Client: My target is a GntR family transcriptional regulator from Pseudomonadota: MTTDKRLYNQIARRIIALIDDGKFPPGSRLPGERDLAVQLGVSRVTVREAQIALQAQGRIEVRTGSGAKVLPAAPSNDALPTIEAFELTQARTLIESEAAALAATMINDDELAQLDLLVSKMSDDSENDEALHQDADREFHLTIARASKNAAIIDMIERLWRFRTEIDEIRNAYDSICGISPEMRLSEHRDIALALRARDPDQARAAMRRHFACIVEAMLSTAEQRAIEEARRRTSEARERYLGNGESAPQNA

My starting design is a 64-residue minibinder: SSDAEDADADAEFDEGLAKFMKLVDYYVDNYKSLSKEEKAAIQEKMKGYLKMFEAYLERKRAKQ

A model of the two together, with the target as the first chain:
């Protein structure tokens, strides 16, 4: 029996949206599998697979024979995932910019050619291997780290990539900004590669710092948008409390 | 600065780096089981190491 991966991922996203919209408060239980299947118009197997995915993301706790428990809110969606992602990005800025400066004096022609290939892979929107496209970003940074010829820096950067990829909240924060100006990300990586080809340590450091500054700005914009949405949710709740159910949103506003 | 002072600063940097890497590994490996308070405490330690690293690197650049 093969479960449609696209379908249960869609259902998982719908359940997350309901949780984030306040329909199922933290600490409460989701409706049972049967009731969710009816409400969402899918099979119970699809709901179960979606719940397994949500548990892996740390959003719910599945218990046999009862509705899944919505895990207590992080210190808010605005603060916790973004703060940890900001701090990781600060660490990456410090360490990877110095790695780029060291690499600029020592990088060889094969490594430069590899950076050019990786930038090319990042620019190919028609590439049908999304996993390879994501791997190109990681490999770009690790190629530079290895070119620094400093084992401690290489080890640290590898561990920071574990931090980025193995903690769901942080990975999601980076993923949430990947659609923000993809051409800007590409241009940032090109500038780093150009600085390394010029063998200019100060230029390489600056280009890597600019890359991470752009990431921080994108994360700030996302955090601001989430704060606005939370404020709107709170005013909507107050409107219901003090005005009853008289609120309506314009359909074509 | 003296060679002895530079060697002491380099040793402190190396020791801090090793502790930071262990802290990152611990955090990643245990993220789902750590309490909110434990996560916050680890984050504060990480900030402390990053400040130390930044100061060290700025000092090295000033000496050129």
């Amino acid at each position: 029996m093969t479960t449609d991966k696209r379908l249960y991922n869609q259902i998982a996203r719908r359940i997350i949206a309901l949780i984030d919209d306040g329909k199922f408060p933290p600490g409460s239980r989701l409706p049972g599998e049967r009731d969710l299947a009816v409400q969402l118009g899918v099979s119970r197997v699809t709901v179960r697979e979606a719940q397994i995915a949500l548990q892996a993301q740390g959003r719910i706790e599945v218990r046999t024979g009862s509705g899944a428990k919505v895990l207590p809110a992080a210190p808010s969606n605005d603060a916790l995932p973004t703060i940890e992602a900001f701090e990781l990005t600060q660490a990456r800025t410090l360490i990877e910019s110095e790695a780029a400066a060291l690499a600029a004096t020592m990088i060889n022609d094969d490594e430069l050619a590899q950076l050019d290939l990786l930038v090319s892979k990042m620019s190919d929107d028609s590439e049908n291997d999304e996993a390879l496209h994501q791997d190109a970003d990681r490999e770009f940074h690790l190629t530079i780290a290895r070119a620094s010829k400093n084992a401690a820096i290489i080890d640290m950067i590898e561990r920071l990539w574990r931090f980025r990829t193995e903690i769901d909240e942080i990975r999601n924060a980076y993923d949430s900004i990947c659609g923000i100006s993809p051409e800007m990300r590409l241009s940032e990586h090109r500038d780093i590669a150009l600085a390394l080809r010029a063998r200019d340590p100060d230029q390489a450091r600056a280009a890597m710092r600019r890359h991470f500054a752009c990431i921080v700005e994108a994360m700030l914009s996302t955090a601001e948008q989430r704060a606005i949405e939370e404020a709107r949710r709170r005013t909507s709740e107050a409107r219901e409390r003090y005005l009853g159910n008289g609120e309506s949103a314009p359909q074509n506003a | 600065s003296s060679d002895a002072e530079d060697a002491d600063a380099d040793a402190e940097f190396d020791e801090g780096l090793a502790k930071f890497m262990k802290l990152v590994d611990y955090y990643v490996d245990n993220y789902k089981s750590l309490s909110k308070e434990e996560k916050a405490a680890i984050q504060e330690k990480m900030k402390g190491y990053l400040k130390m690293f930044e100061a060290y690197l700025e000092r090295k650049r000033a000496k050129q």

How does it sit?

Consultant: The structures and binding outcomes here all come from computational prediction, not measurement. Two binder helices lie against a mostly helical site. Helix 1 covers the target's hydrophobic M156 and F163 and forms salt bridges with its R159 and R162. Helix 2 rests on the target's A91 and L94 and meets its E84, E87 and E98.

Client: The first trial is Y31E. The binder's Y31, on helix 1, touches target E84, I167 and E169, hydrogen bonding to the last. Is the predicted effect on affinity enhancing, neutral or detrimental?

Consultant: Detrimental, in the prediction, so Y31 stays. The variant cannot be placed reliably, leaving its contacts unknown. Plausibly, it suffers from losing the ring and bringing a negative charge near two target glutamates.

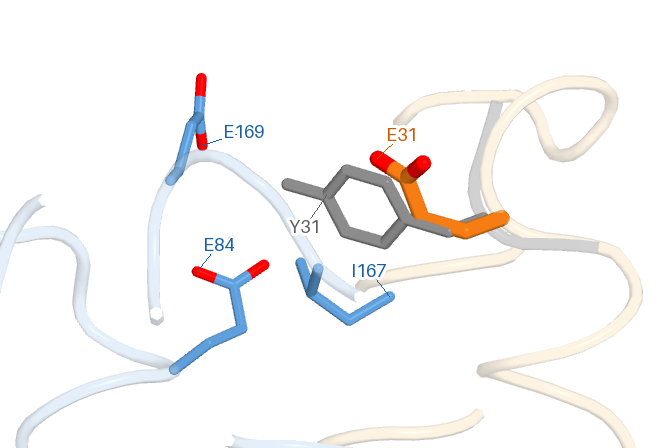
Y31E is shown with the old side chain in gray, the new one in orange, and target E84, I167 and E169 in blue. Each close-up shows one of several predicted models, with close polar atoms joined by dashes; the discussion ignores those that don't recur across predictions.

Client: The binder's V24, on helix 1, lies against target R159 and F163. Relative to the parent sequence, meaning the best design so far, would V24I be expected to raise or lower binding?

Consultant: Raise it, most likely, and the swap is kept. I24 touches the same two residues, so its extra carbon may fill the space between them more snugly.

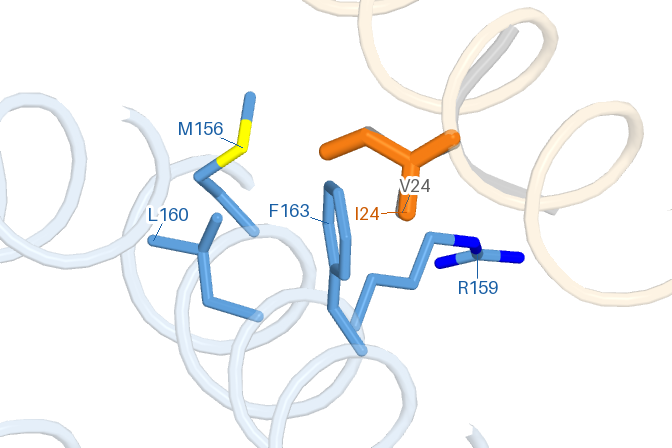
V24I is shown with target M156, R159, L160 and F163.

Client: On binder helix 2, Q43 touches and hydrogen bonds to target E84. Rate Q43R: helps, hurts or neutral?

Consultant: It helps predicted binding and joins the parent sequence. R43 lies against target E84 and E87, forming salt bridges with both. A long, positive side chain seems one way to suit this acidic patch.

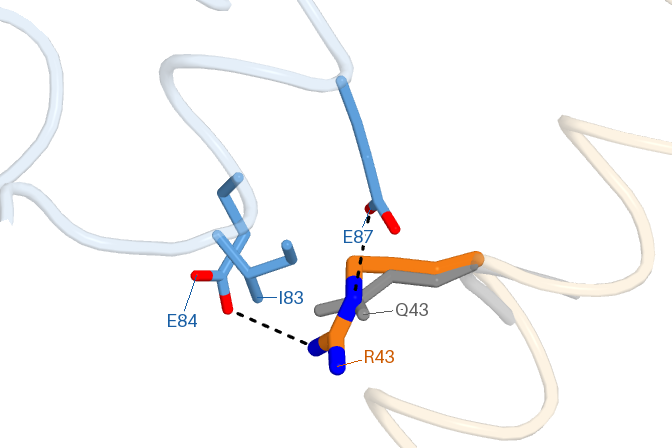
Q43R is shown with target I83, E84 and E87.

Client: Further along that helix, L57 contacts target L94 and E98. How would you classify L57F?

Consultant: As enhancing modelled affinity, so it carries forward. F57 keeps both neighbors, and the binder's Y31 gains packing against target E169. The broader ring may cover the target's L94 and the stalk of E98 better.

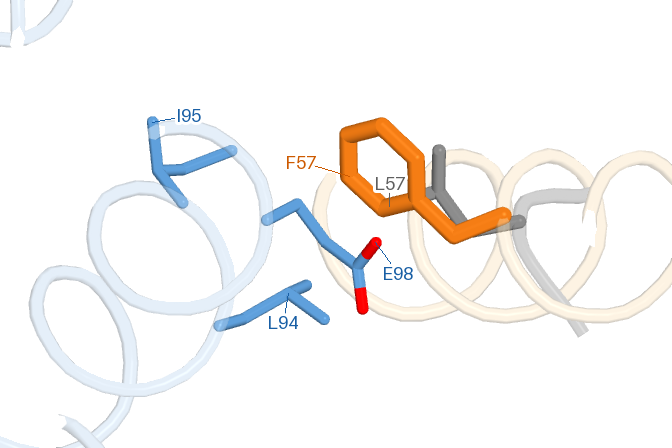
L57F appears beside target L94, I95 and E98.

Client: D14, on binder helix 1, has no consistent contact with the target. Should D14Y raise or lower binding?

Consultant: It is expected to raise it, and Y14 is retained. The tyrosine hydrogen bonds to N150 in a target loop and rests against target A152. Its longer reach probably extends the interface.

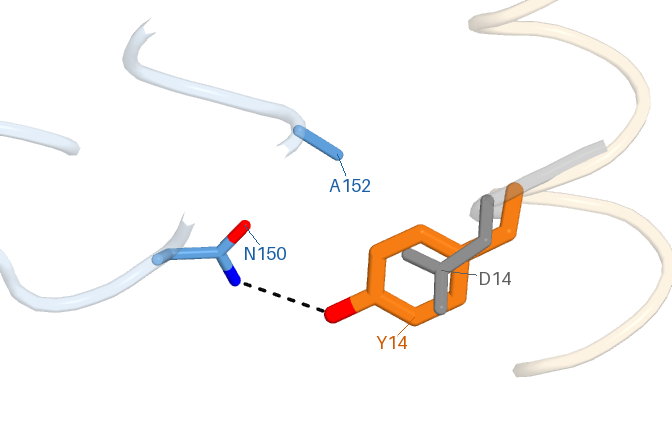
D14Y appears beside target N150 and A152.

Client: K47, on binder helix 2, leans on target E87 and makes a salt bridge with it. Does K47R help, hurt or do neither?

Consultant: Neither, by prediction, so K47 remains. R47 keeps the salt bridge, though not the packing. Either positive side chain appears adequate.

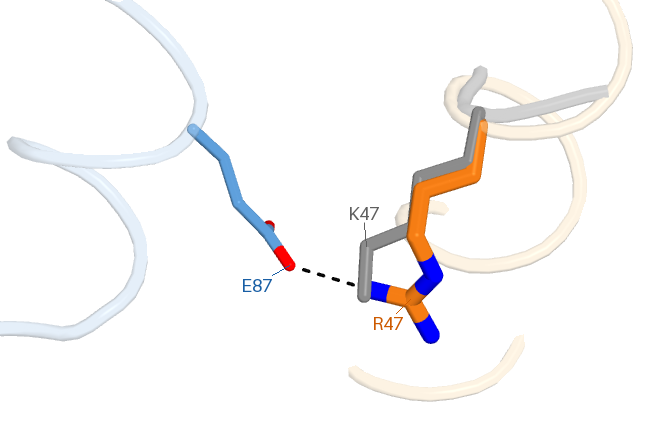
K47R is drawn with target E87.

Client: In the parent sequence, F20 on helix 1 touches target M156. Is F20M enhancing, neutral or detrimental?

Consultant: Enhancing for computed affinity, and the swap is adopted. M20 also touches target M156, so the contacts don't explain the gain. A flexible chain may settle more easily here than a rigid ring.

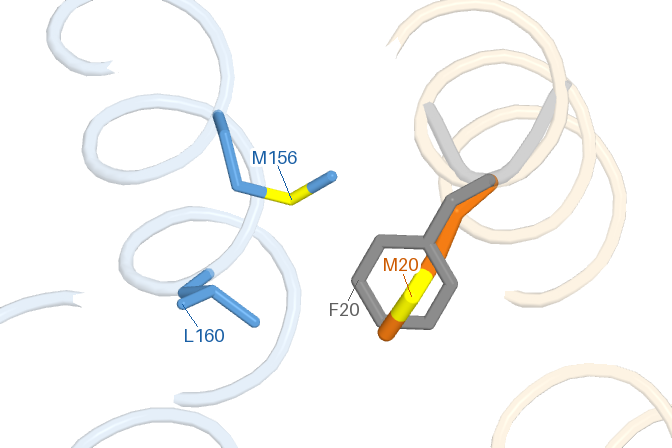
F20M is drawn with target M156 and L160.

Client: With the binder's M20 now against target M156, would M20W strengthen or weaken binding?

Consultant: Weaken it, the prediction says, so M20 stays. W20 reaches target I95, M156 and L160, and binder F53 gains contact with M156. However, binder Y14 loses its hydrogen bond to target N150, while binder M21 and R61 lose packing against target M156 and R205, respectively. The bulky ring may shift the binder, costing more elsewhere than it gains locally.

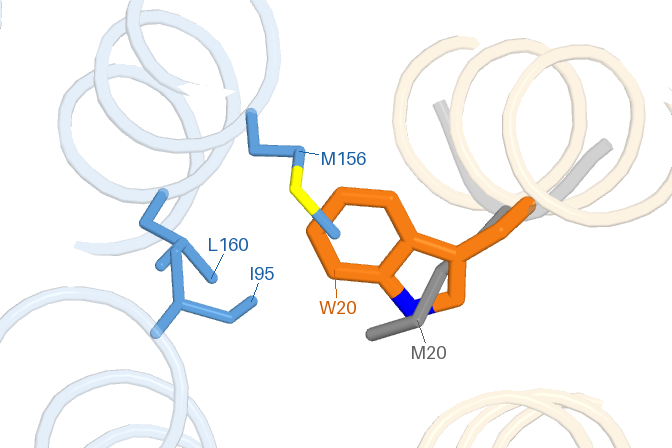
M20W is shown among target I95, M156 and L160.

Client: The binder's R43 has its salt bridges to target E84 and E87. How do you rate R43N?

Consultant: Neutral for predicted binding, and the parent sequence keeps R43. N43 only grazes those glutamates, while binder Y31 gains a hydrogen bond to target E169. That may compensate, but the salt bridges look dispensable, and they cannot fully explain why arginine outranks glutamine.

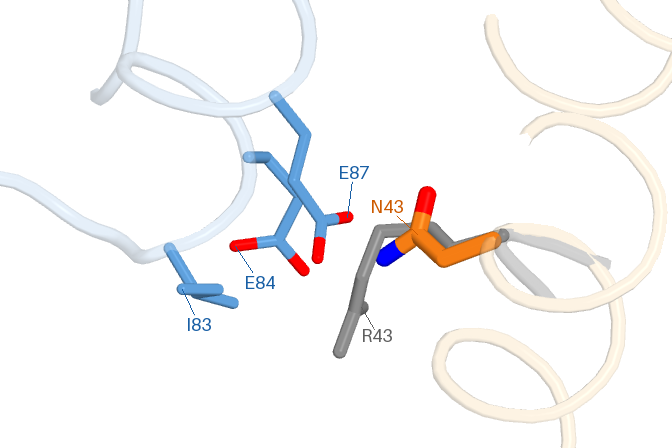
R43N appears with target I83, E84 and E87.

Client: L50, on binder helix 2, sits against target A91 and L94. How would you class the effect of L50I?

Consultant: Neutral, as modelled, so L50 is kept. I50 contacts only A91 of that pair. The two side chains match in size and are similarly hydrophobic, which may matter more here than where they branch.

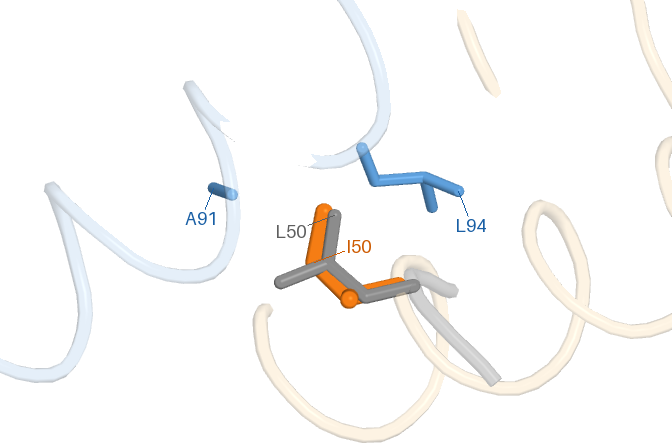
L50I is drawn beside target A91 and L94.

Client: M21, on binder helix 1, lies across target D155, M156 and R159. Would you expect M21A to raise or lower binding?

Consultant: Neither; predicted binding is about level, and M21 stays. A21 retains only the contact with target R159, while binder I24 picks up target L160. Small adjustments nearby may offset the shorter side chain.

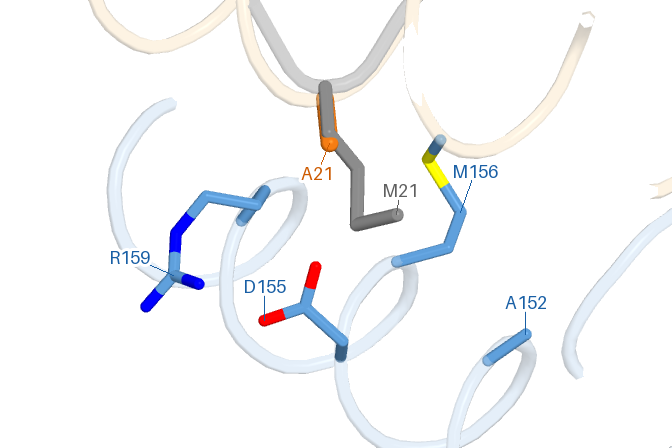
M21A is shown with target A152, D155, M156 and R159.

Client: M21Y replaces that same methionine over target D155, M156 and R159. Helps, hurts or neutral?

Consultant: It hurts computed binding and is dropped. Y21 touches only target R159, although binder F57 gains target I95. Alanine gives up the same contacts without penalty, so the likelier problem is fitting in a large, stiff ring.

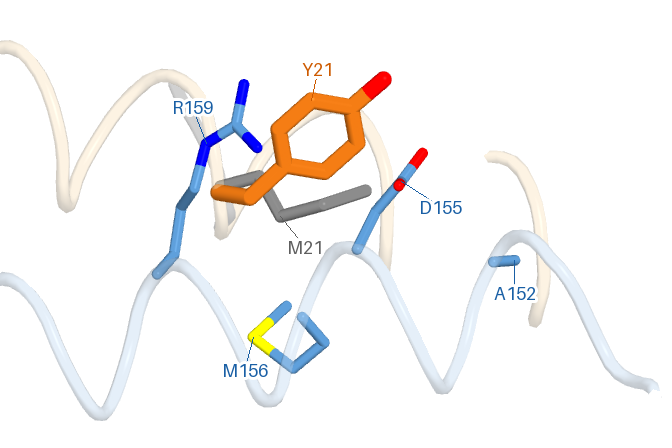
M21Y appears with target A152, D155, M156 and R159.

Client: Again starting from the binder's M21 against target D155, M156 and R159, how would you classify M21V?

Consultant: Neutral for expected affinity, leaving the parent sequence as it is. V21 touches all three residues, suggesting that a compact hydrophobic group fits but adds nothing.

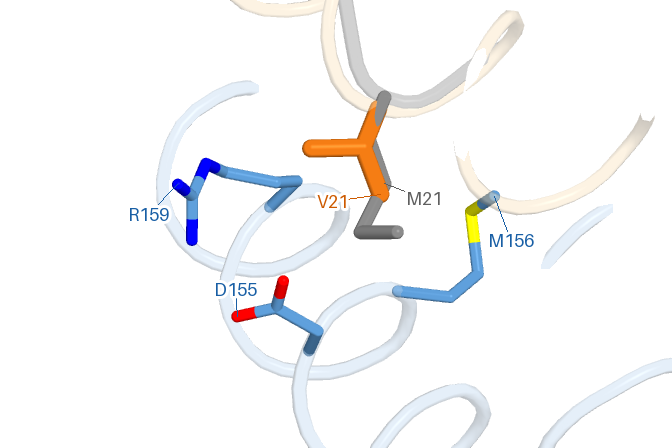
M21V is shown with target D155, M156 and R159, the old binder overlaid on the new pose.

Client: V28, on binder helix 1, nestles against target R162, F163 and E166. Would V28I move binding up or down?

Consultant: It is predicted to leave binding about unchanged, so V28 remains. I28 has the same partners. Unlike position 24, this spot may have no gap for an extra carbon to fill usefully.

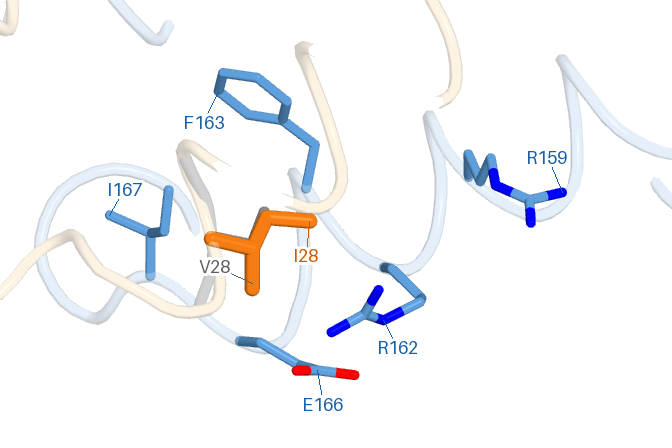
V28I is drawn among target R159, R162, F163, E166 and I167.

Client: M21G removes the binder side chain that meets target D155, M156 and R159. How does that swap rate?

Consultant: Neutral in the prediction, and it is not carried forward. G21 scarcely brushes target M156 and R159, while binder I24 gains contact with M156. The methionine apparently supplies little that its neighbors cannot make up.

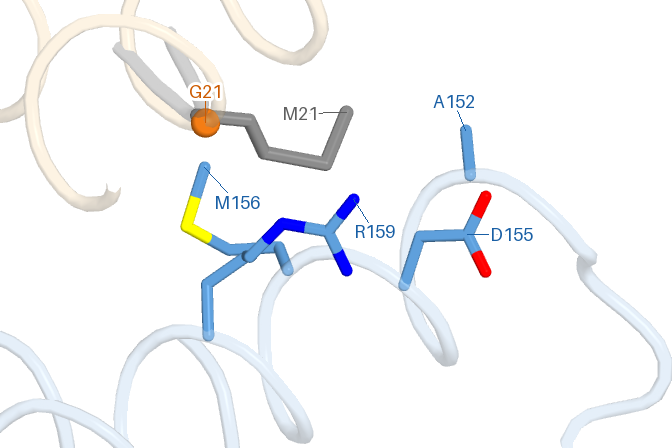
M21G is shown beside target A152, D155, M156 and R159.

Client: Which design ranks best overall?

Consultant: The one with D14Y+F20M+V24I+Q43R+L57F. It ranks far above the start in predicted binding, and its interface is modelled with confidence.

Its sequence is: SSDAEDADADAEFYEGLAKMMKLIDYYVDNYKSLSKEEKAAIREKMKGYLKMFEAYFERKRAKQ

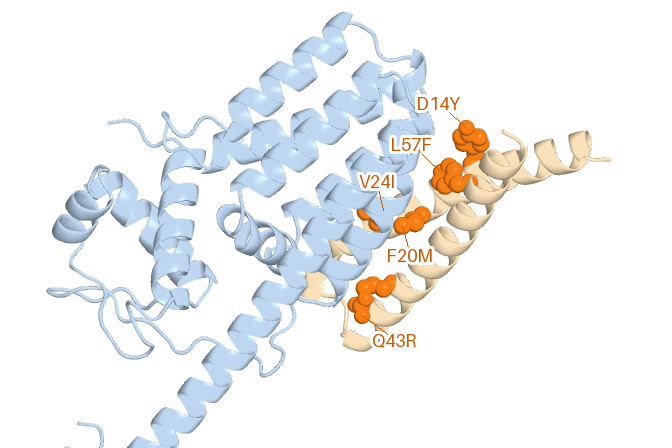
The whole final complex shows the target in pale blue and the binder in pale orange, with side chains that differ from the start as orange spheres.

Client: What does this target want from a binder?

Consultant: The predictions favor a hydrophobic center bordered by complementary charges. On binder helix 1, L17, M20, I24 and V28 cover the target's M156 and F163, with flexible methionine preferred at 20 and isoleucine at 24. Tyrosines flank them: Y14 reaches target N150, while Y27 and Y31 meet target I167. On helix 2, position 50 takes leucine or isoleucine, and phenylalanine is preferred at 57, beside target L94.

Around that center, the binder's D25 and D29 pair with target arginines, and its R43, K47 and R61 with target glutamates. Of these, only 43 and 47 are varied: 43 also accepts asparagine, and 47 arginine. Binder position 21 is forgiving from methionine down to glycine. The predictions argue against large rings at binder positions 20 and 21, and against trading Y31 for glutamate beside the target's acidic residues.